# Shaping a minibinder against a DUF1214 protein

The target is a DUF1214 domain-containing protein from Bacillota.

Target sequence: MIISNSLEDVDHRLSNGWMILTGIGTYGDQFLKRALVAYMGLGANVDEEATCPRTFTDDQGNQLNGKYNYVLHFDKDQLPPVEAFWSVTMYDKDFYLVPNCIKRYAIADYTPGLEHNDDGSLDIYIQYSPPKNHKSNWLPAPDDDFNLLLRMYQPSAKILIGTYEVPGVKRVRL

Starting binder: SSKRELYRFIAIFLLGALREYVQEEGPNETAEKLADVFKEYSNDPEALEILMKVLDKGAKENMTFEEILEEFKKEAQ

Every structure and outcome here is a computed prediction, with no binding measurement behind it.

## The first helix and its neighbours

Q: Binder F9 lies against target H12, R13, L14 and M19 through L21. Binder I12 meets target M19, F56 and F95, while binder A31 has no steady partner. What does F9Y+I12F+A31M do?

A: It ranks far worse than the start, which remains the parent, meaning the best design so far. Y9 keeps only target M19, F12 loses that same residue, and M31 grazes target Y39. The larger side chains may crowd this surface.

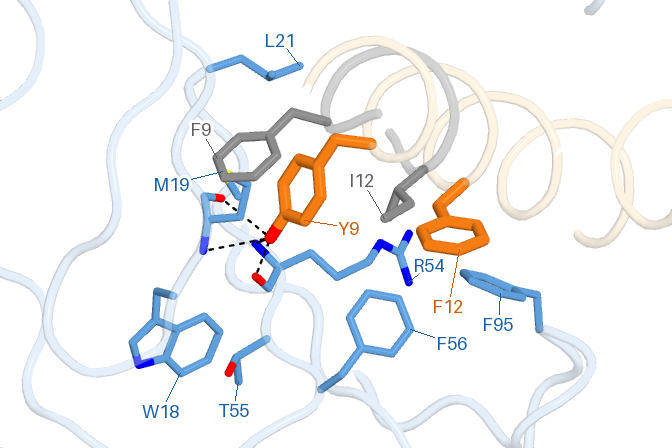
F9Y+I12F near target M19, L21, F56 and F95, with old side chains gray, new ones orange and target residues blue. The close-ups each come from a single predicted structure, whose polar contacts are dashed; the description keeps to bonds found in a majority of the models.

Q: Binder L6 rests on target V10, D11 and H12, binder L14 on target L32 and L36, and binder I68 on target Y39. How does L6P+L14K+I68V fare?

A: This mutant ranks far worse and cannot be placed reliably on the target. Proline may disturb the first helix, and lysine would bring a charge among leucines.

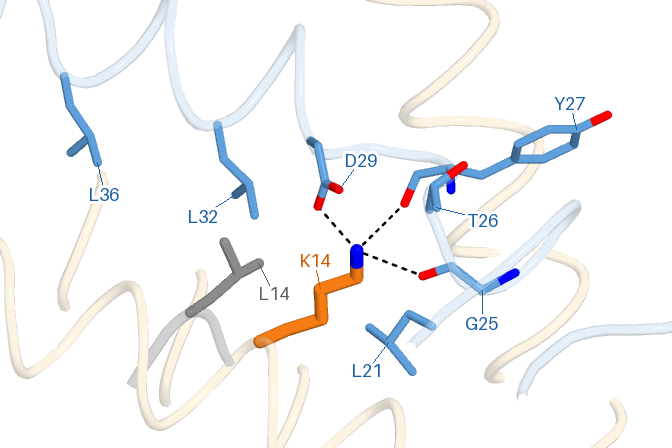
L14K near target L32 and L36.

Q: What about L6S+F65P+K73L, which replaces the same L6 beside target V10, D11 and H12, plus two residues without steady contacts?

A: It ranks better and becomes the parent. Binder S6 hydrogen-bonds to target D11 and H12, and P65 settles against target Y39 and M40. Serine probably suits that polar strand, though its contribution is not isolated.

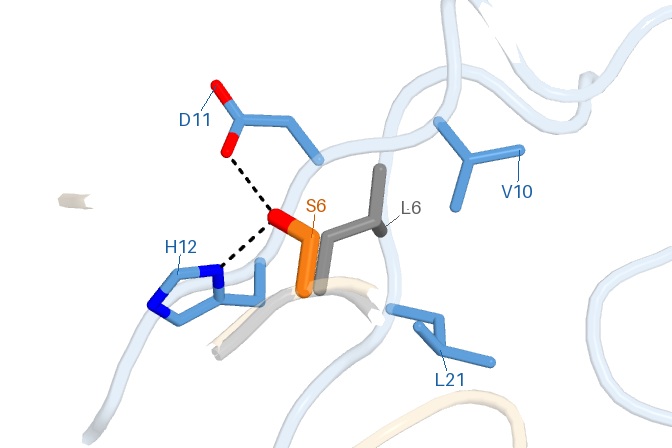
L6S near target V10, D11 and H12.

Q: Binder S2 grazes target H12, F9 covers the patch around target M19, and K39 forms a salt bridge with target D94. Where does S2N+F9M+K39H land?

A: It ranks better, and all three changes carry forward. N2 meets target H12, M9 holds target H12, M19, I20 and L21, and H39 lies against target D94 and F95. Flexible methionine may fit the patch more easily, while histidine's ring may offset the lost salt bridge.

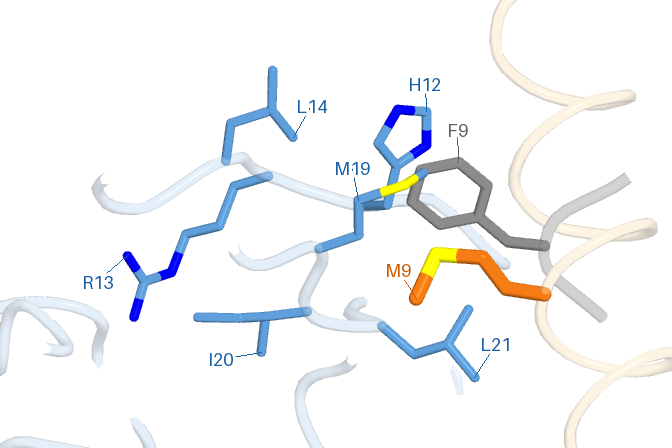
F9M near target H12, M19, I20 and L21.

## Around the target helix bearing L36 and Y39

Q: Binder Y21 leans on target Y39 and M40, M52 brushes target L7, and E25 has no regular partner. What comes of Y21S+E25N+M52A?

A: The mutant ranks worse. S21 keeps target M40 but loses target Y39, and binder D56 loses a hydrogen bond to target Y27. The smaller side chains plausibly leave packing incomplete.

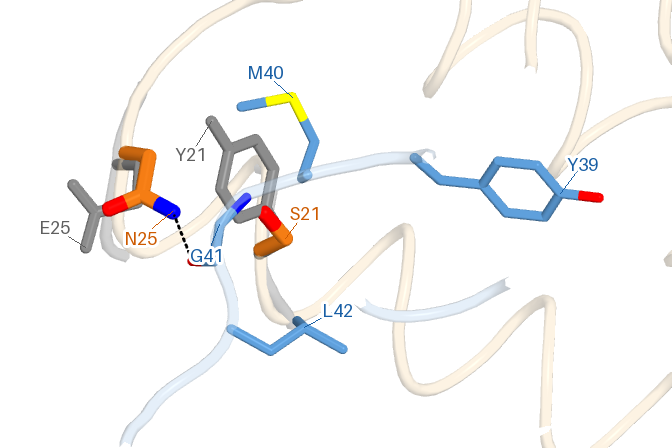
Y21S+E25N near target Y39, M40 and L42.

Q: Binder Y7 touches target V10, binder L14 touches target L32 and A35, and A17 just reaches target L36 and M40. What happens with Y7L+L14K+A17Y?

A: It ranks far worse, with no dependable binding arrangement. Both mutants carrying L14K end this way, suggesting a cost for burying charge, although tyrosine may also overfill alanine's space.

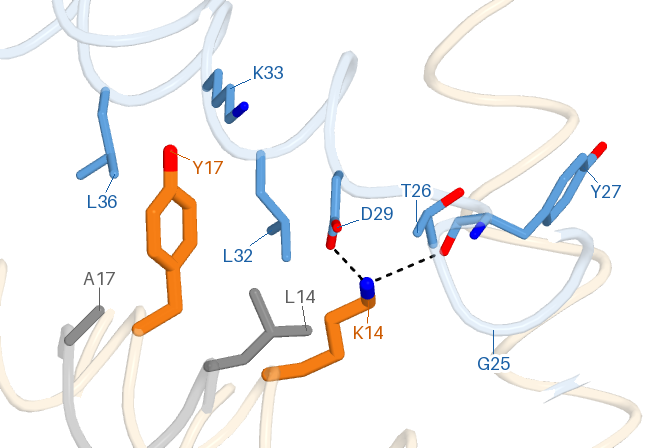
L14K+A17Y near target L32 and L36.

Q: Binder I12 sits on target R54 and F95, and Y21 on target Y39 and M40, while I68 skims target Y39. How does I12Y+Y21W+I68P compare?

A: It ranks far worse than the parent. Y12 exchanges target R54 for target F56, W21 moves to target L42, and binder H39 loses target F95. Larger rings may displace the first helix, and proline may strain the fourth.

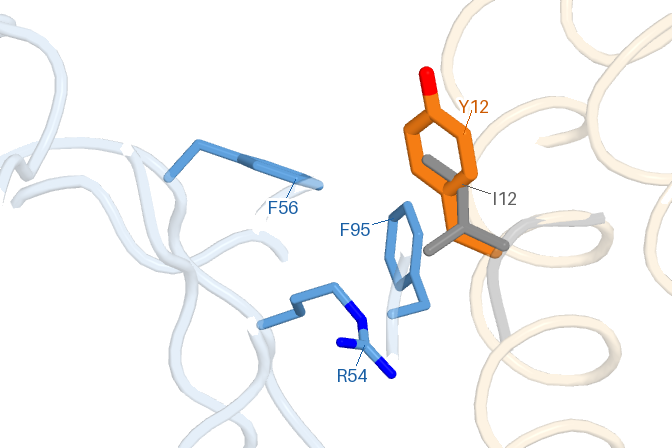
I12Y near target R54, F56 and F95.

## The target's D94 loop and the surface beside it

Q: With binder N2 against target H12, and binder H39 against target D94 and F95, what would you expect of N2D+H39L?

A: It ranks far worse. The binder shifts and D2 only grazes target H12, though L39 keeps both partners. Leucine may be a poor neighbour for aspartate, lacking the polar groups of lysine or histidine, but the new charge at position 2 could also matter.

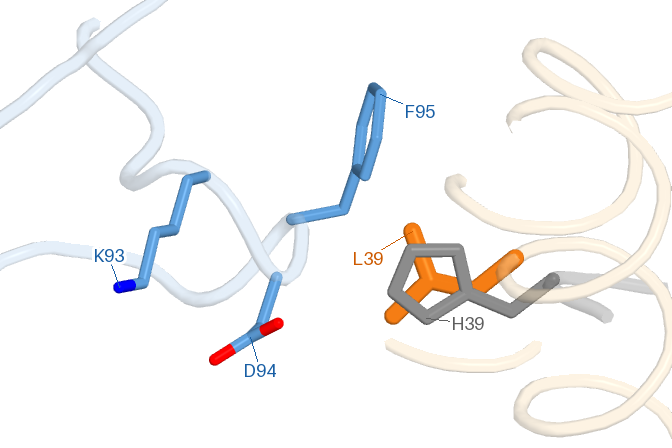
H39L near target D94 and F95.

Q: Binder R19 hydrogen-bonds to target Y96 and the target D94 backbone. Binder E20 bonds to target Y91, touches target L97 and pairs with target R151, while Y21 contacts target Y39 and M40. What does R19M+E20Y+Y21F bring?

A: A far worse ranking, and no trustworthy placement. Removing the hydrogen bonds and salt bridge together probably costs the helix its polar anchor.

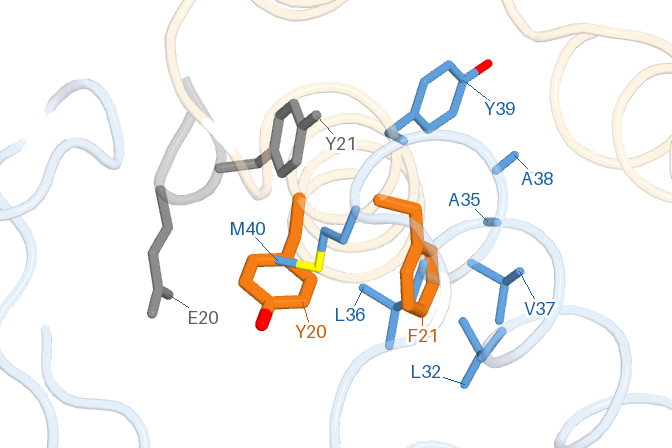
E20Y+Y21F overlaid on the parent's pose, near target L36, Y39 and M40.

Q: Binder K3 bonds to the target E8 backbone, F13 nestles against target L36, C52 and L149, and A31 lacks a steady contact. How about K3V+F13Q+A31Q?

A: This one ranks far worse. V3 loses the backbone bond, but Q13 hydrogen-bonds to target R54 and the target C52 backbone, and Q31 to the target M40 backbone. New hydrogen bonds may not repay the loss of a buried ring, since polar groups must shed water to form them.

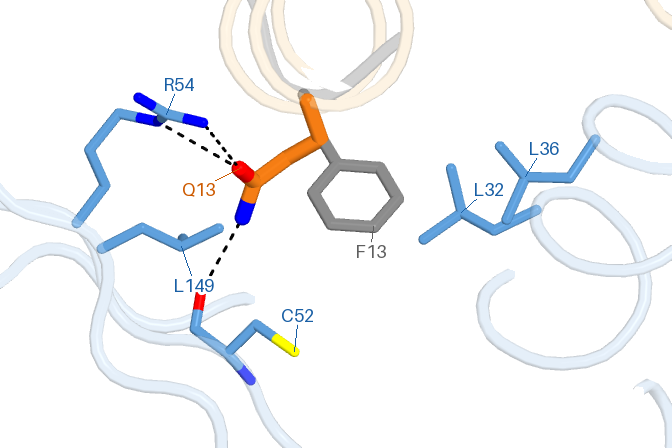
F13Q near target L36, C52, R54 and L149.

Q: Binder I12 meets target R54 and F95, R19 bonds to target D94 and Y96, and N62 brushes target R34. How does I12L+R19K+N62D rank?

A: Far worse, with the binder's position left uncertain. Even conservative changes can matter: lysine may not reproduce arginine's reach and spread of hydrogen bonds, and leucine branches differently from isoleucine.

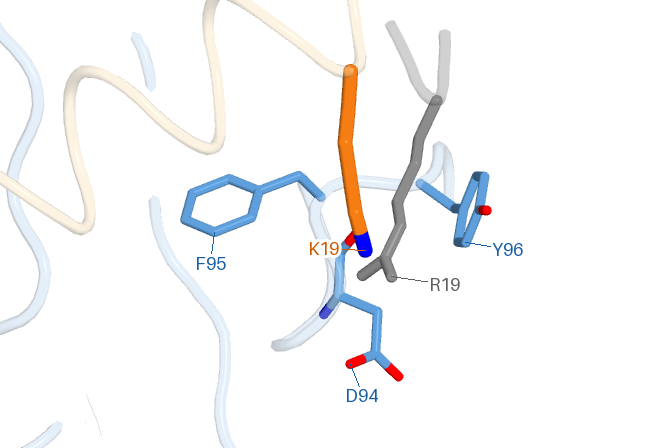
R19K near target D94, F95 and Y96.

Q: Binder I12 again starts on target R54 and F95, with E24 grazing target L97 and P65 on target A38 and Y39. What follows from I12A+E24N+P65A?

A: The mutant ranks far worse. A12 keeps both partners, A65 keeps only target Y39, N24 has no steady contact, and binder H39 loses target F95. Alanine may fill too little space, but the contacts hardly explain so large a drop.

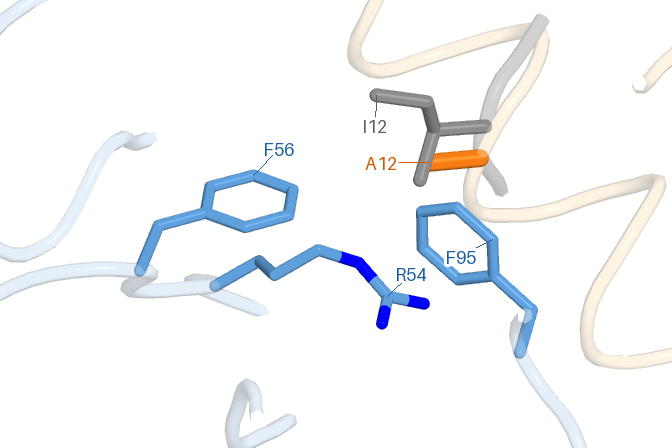
I12A near target R54, F56 and F95.

Q: Binder Y7 covers target V10, I12 adjoins target R54 and F95, and R19 holds target D94 and Y96. Where does Y7D+I12T+R19E leave the design?

A: It ranks far worse, and no convincing complex emerges. Glutamate cannot donate arginine's hydrogen bonds and may repel target D94, while the other changes remove nonpolar surface.

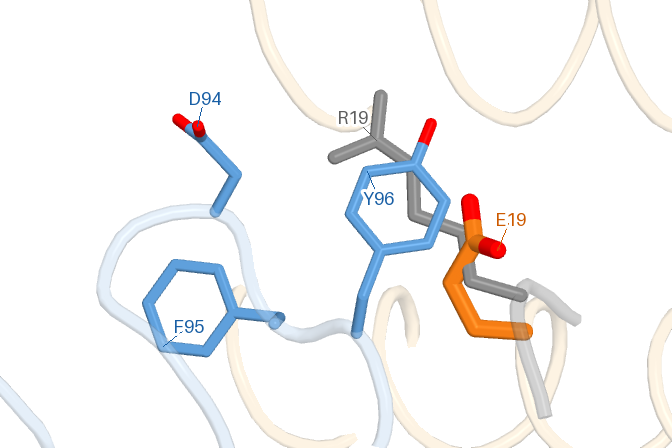
R19E overlaid on the parent's pose, near target D94, F95 and Y96.

Q: Binder L15 rests on target F95, and G16 makes glancing contact with target Y91 and F95. What does L15I+G16A do?

A: It ranks better and takes over as parent. I15 retains target F95, A16 sits against target Y91, and binder K3 and Y7 gain hydrogen bonds to the target backbone from E8 to V10. Alanine's methyl may fill a gap and steady the helix, though neither change is tested alone.

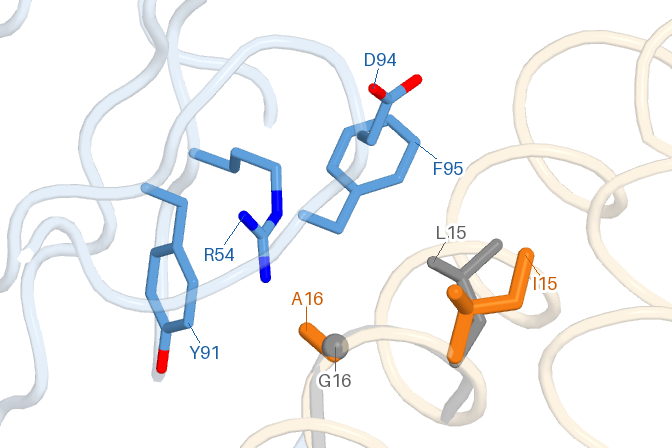
L15I+G16A near target Y91 and F95.

## The target's L7 edge and central face

Q: Binder M52 now lies against target L7, while N28 and E66 have no lasting contacts. How does N28D+M52A+E66K fare?

A: It ranks worse. A52 still meets target L7 and D28 hydrogen-bonds to target Y39, but binder K3 and Y7 lose their backbone bonds. Methionine may support this edge, as both mutants with M52A rank worse.

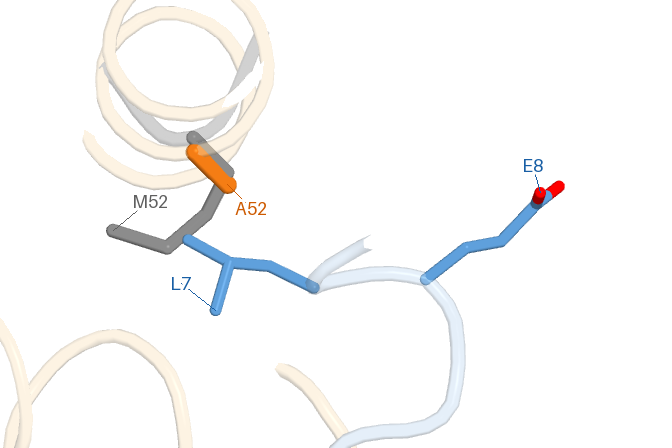
M52A near target L7 and E8.

Q: Binder F13 sits among target L21, L32, C52, R54 and L149. Binder L18 touches target L42, and R19 bonds to target D94 and Y96. What of F13I+L18N+R19Y?

A: It ranks far worse, without a reliable docking position. It likely weakens the nonpolar centre and the polar anchor at once.

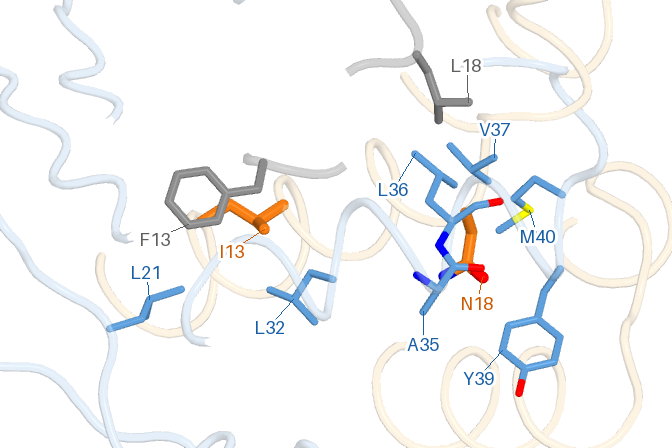
F13I+L18N overlaid on the parent's pose, near target L21, L32, L36 and M40.

## The whole interface

The best design carries S2N+L6S+F9M+L15I+G16A+K39H+F65P+K73L. It ranks far better than the start, and its interface is predicted with confidence.

Final binder: SNKRESYRMIAIFLIAALREYVQEEGPNETAEKLADVFHEYSNDPEALEILMKVLDKGAKENMTPEEILEEFLKEAQ

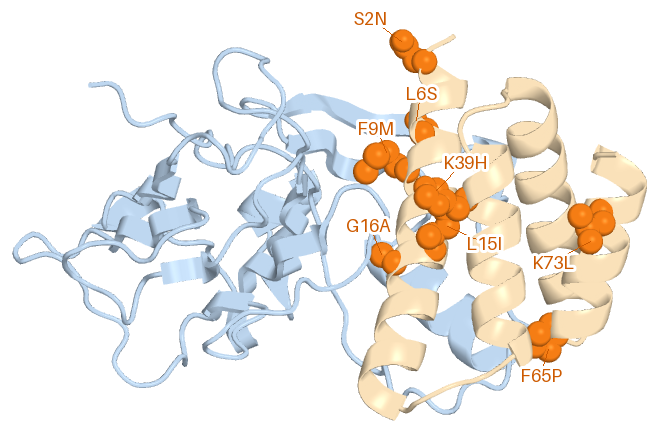
The final complex, with the target pale blue, the binder pale orange and side chains that differ from the start as orange spheres.

Because every mutant combines changes, preferences at single positions are inferences. The predictions favor a first helix with a closely fitted nonpolar face: methionine at 9 against target M19 and L21, isoleucines at 12 and 15 on target F95, phenylalanine at 13, leucines at 14 and 18, and alanine at 16 against target Y91.

They also favor polar anchors at either end. Binder S6 bonds to target H12, binder R19 to target D94 and Y96, and binder E20 to target Y91 and R151. From the other helices, binder H39, M52 and P65 add packing against target F95, L7 and Y39 respectively.

The predictions argue against charge at binder position 14, a larger or smaller side chain at 12, loss of the rings at 13 and 21, and trimming M52. Above all they favor keeping R19, since no mutant replacing it, even with lysine, is placed reliably on the target.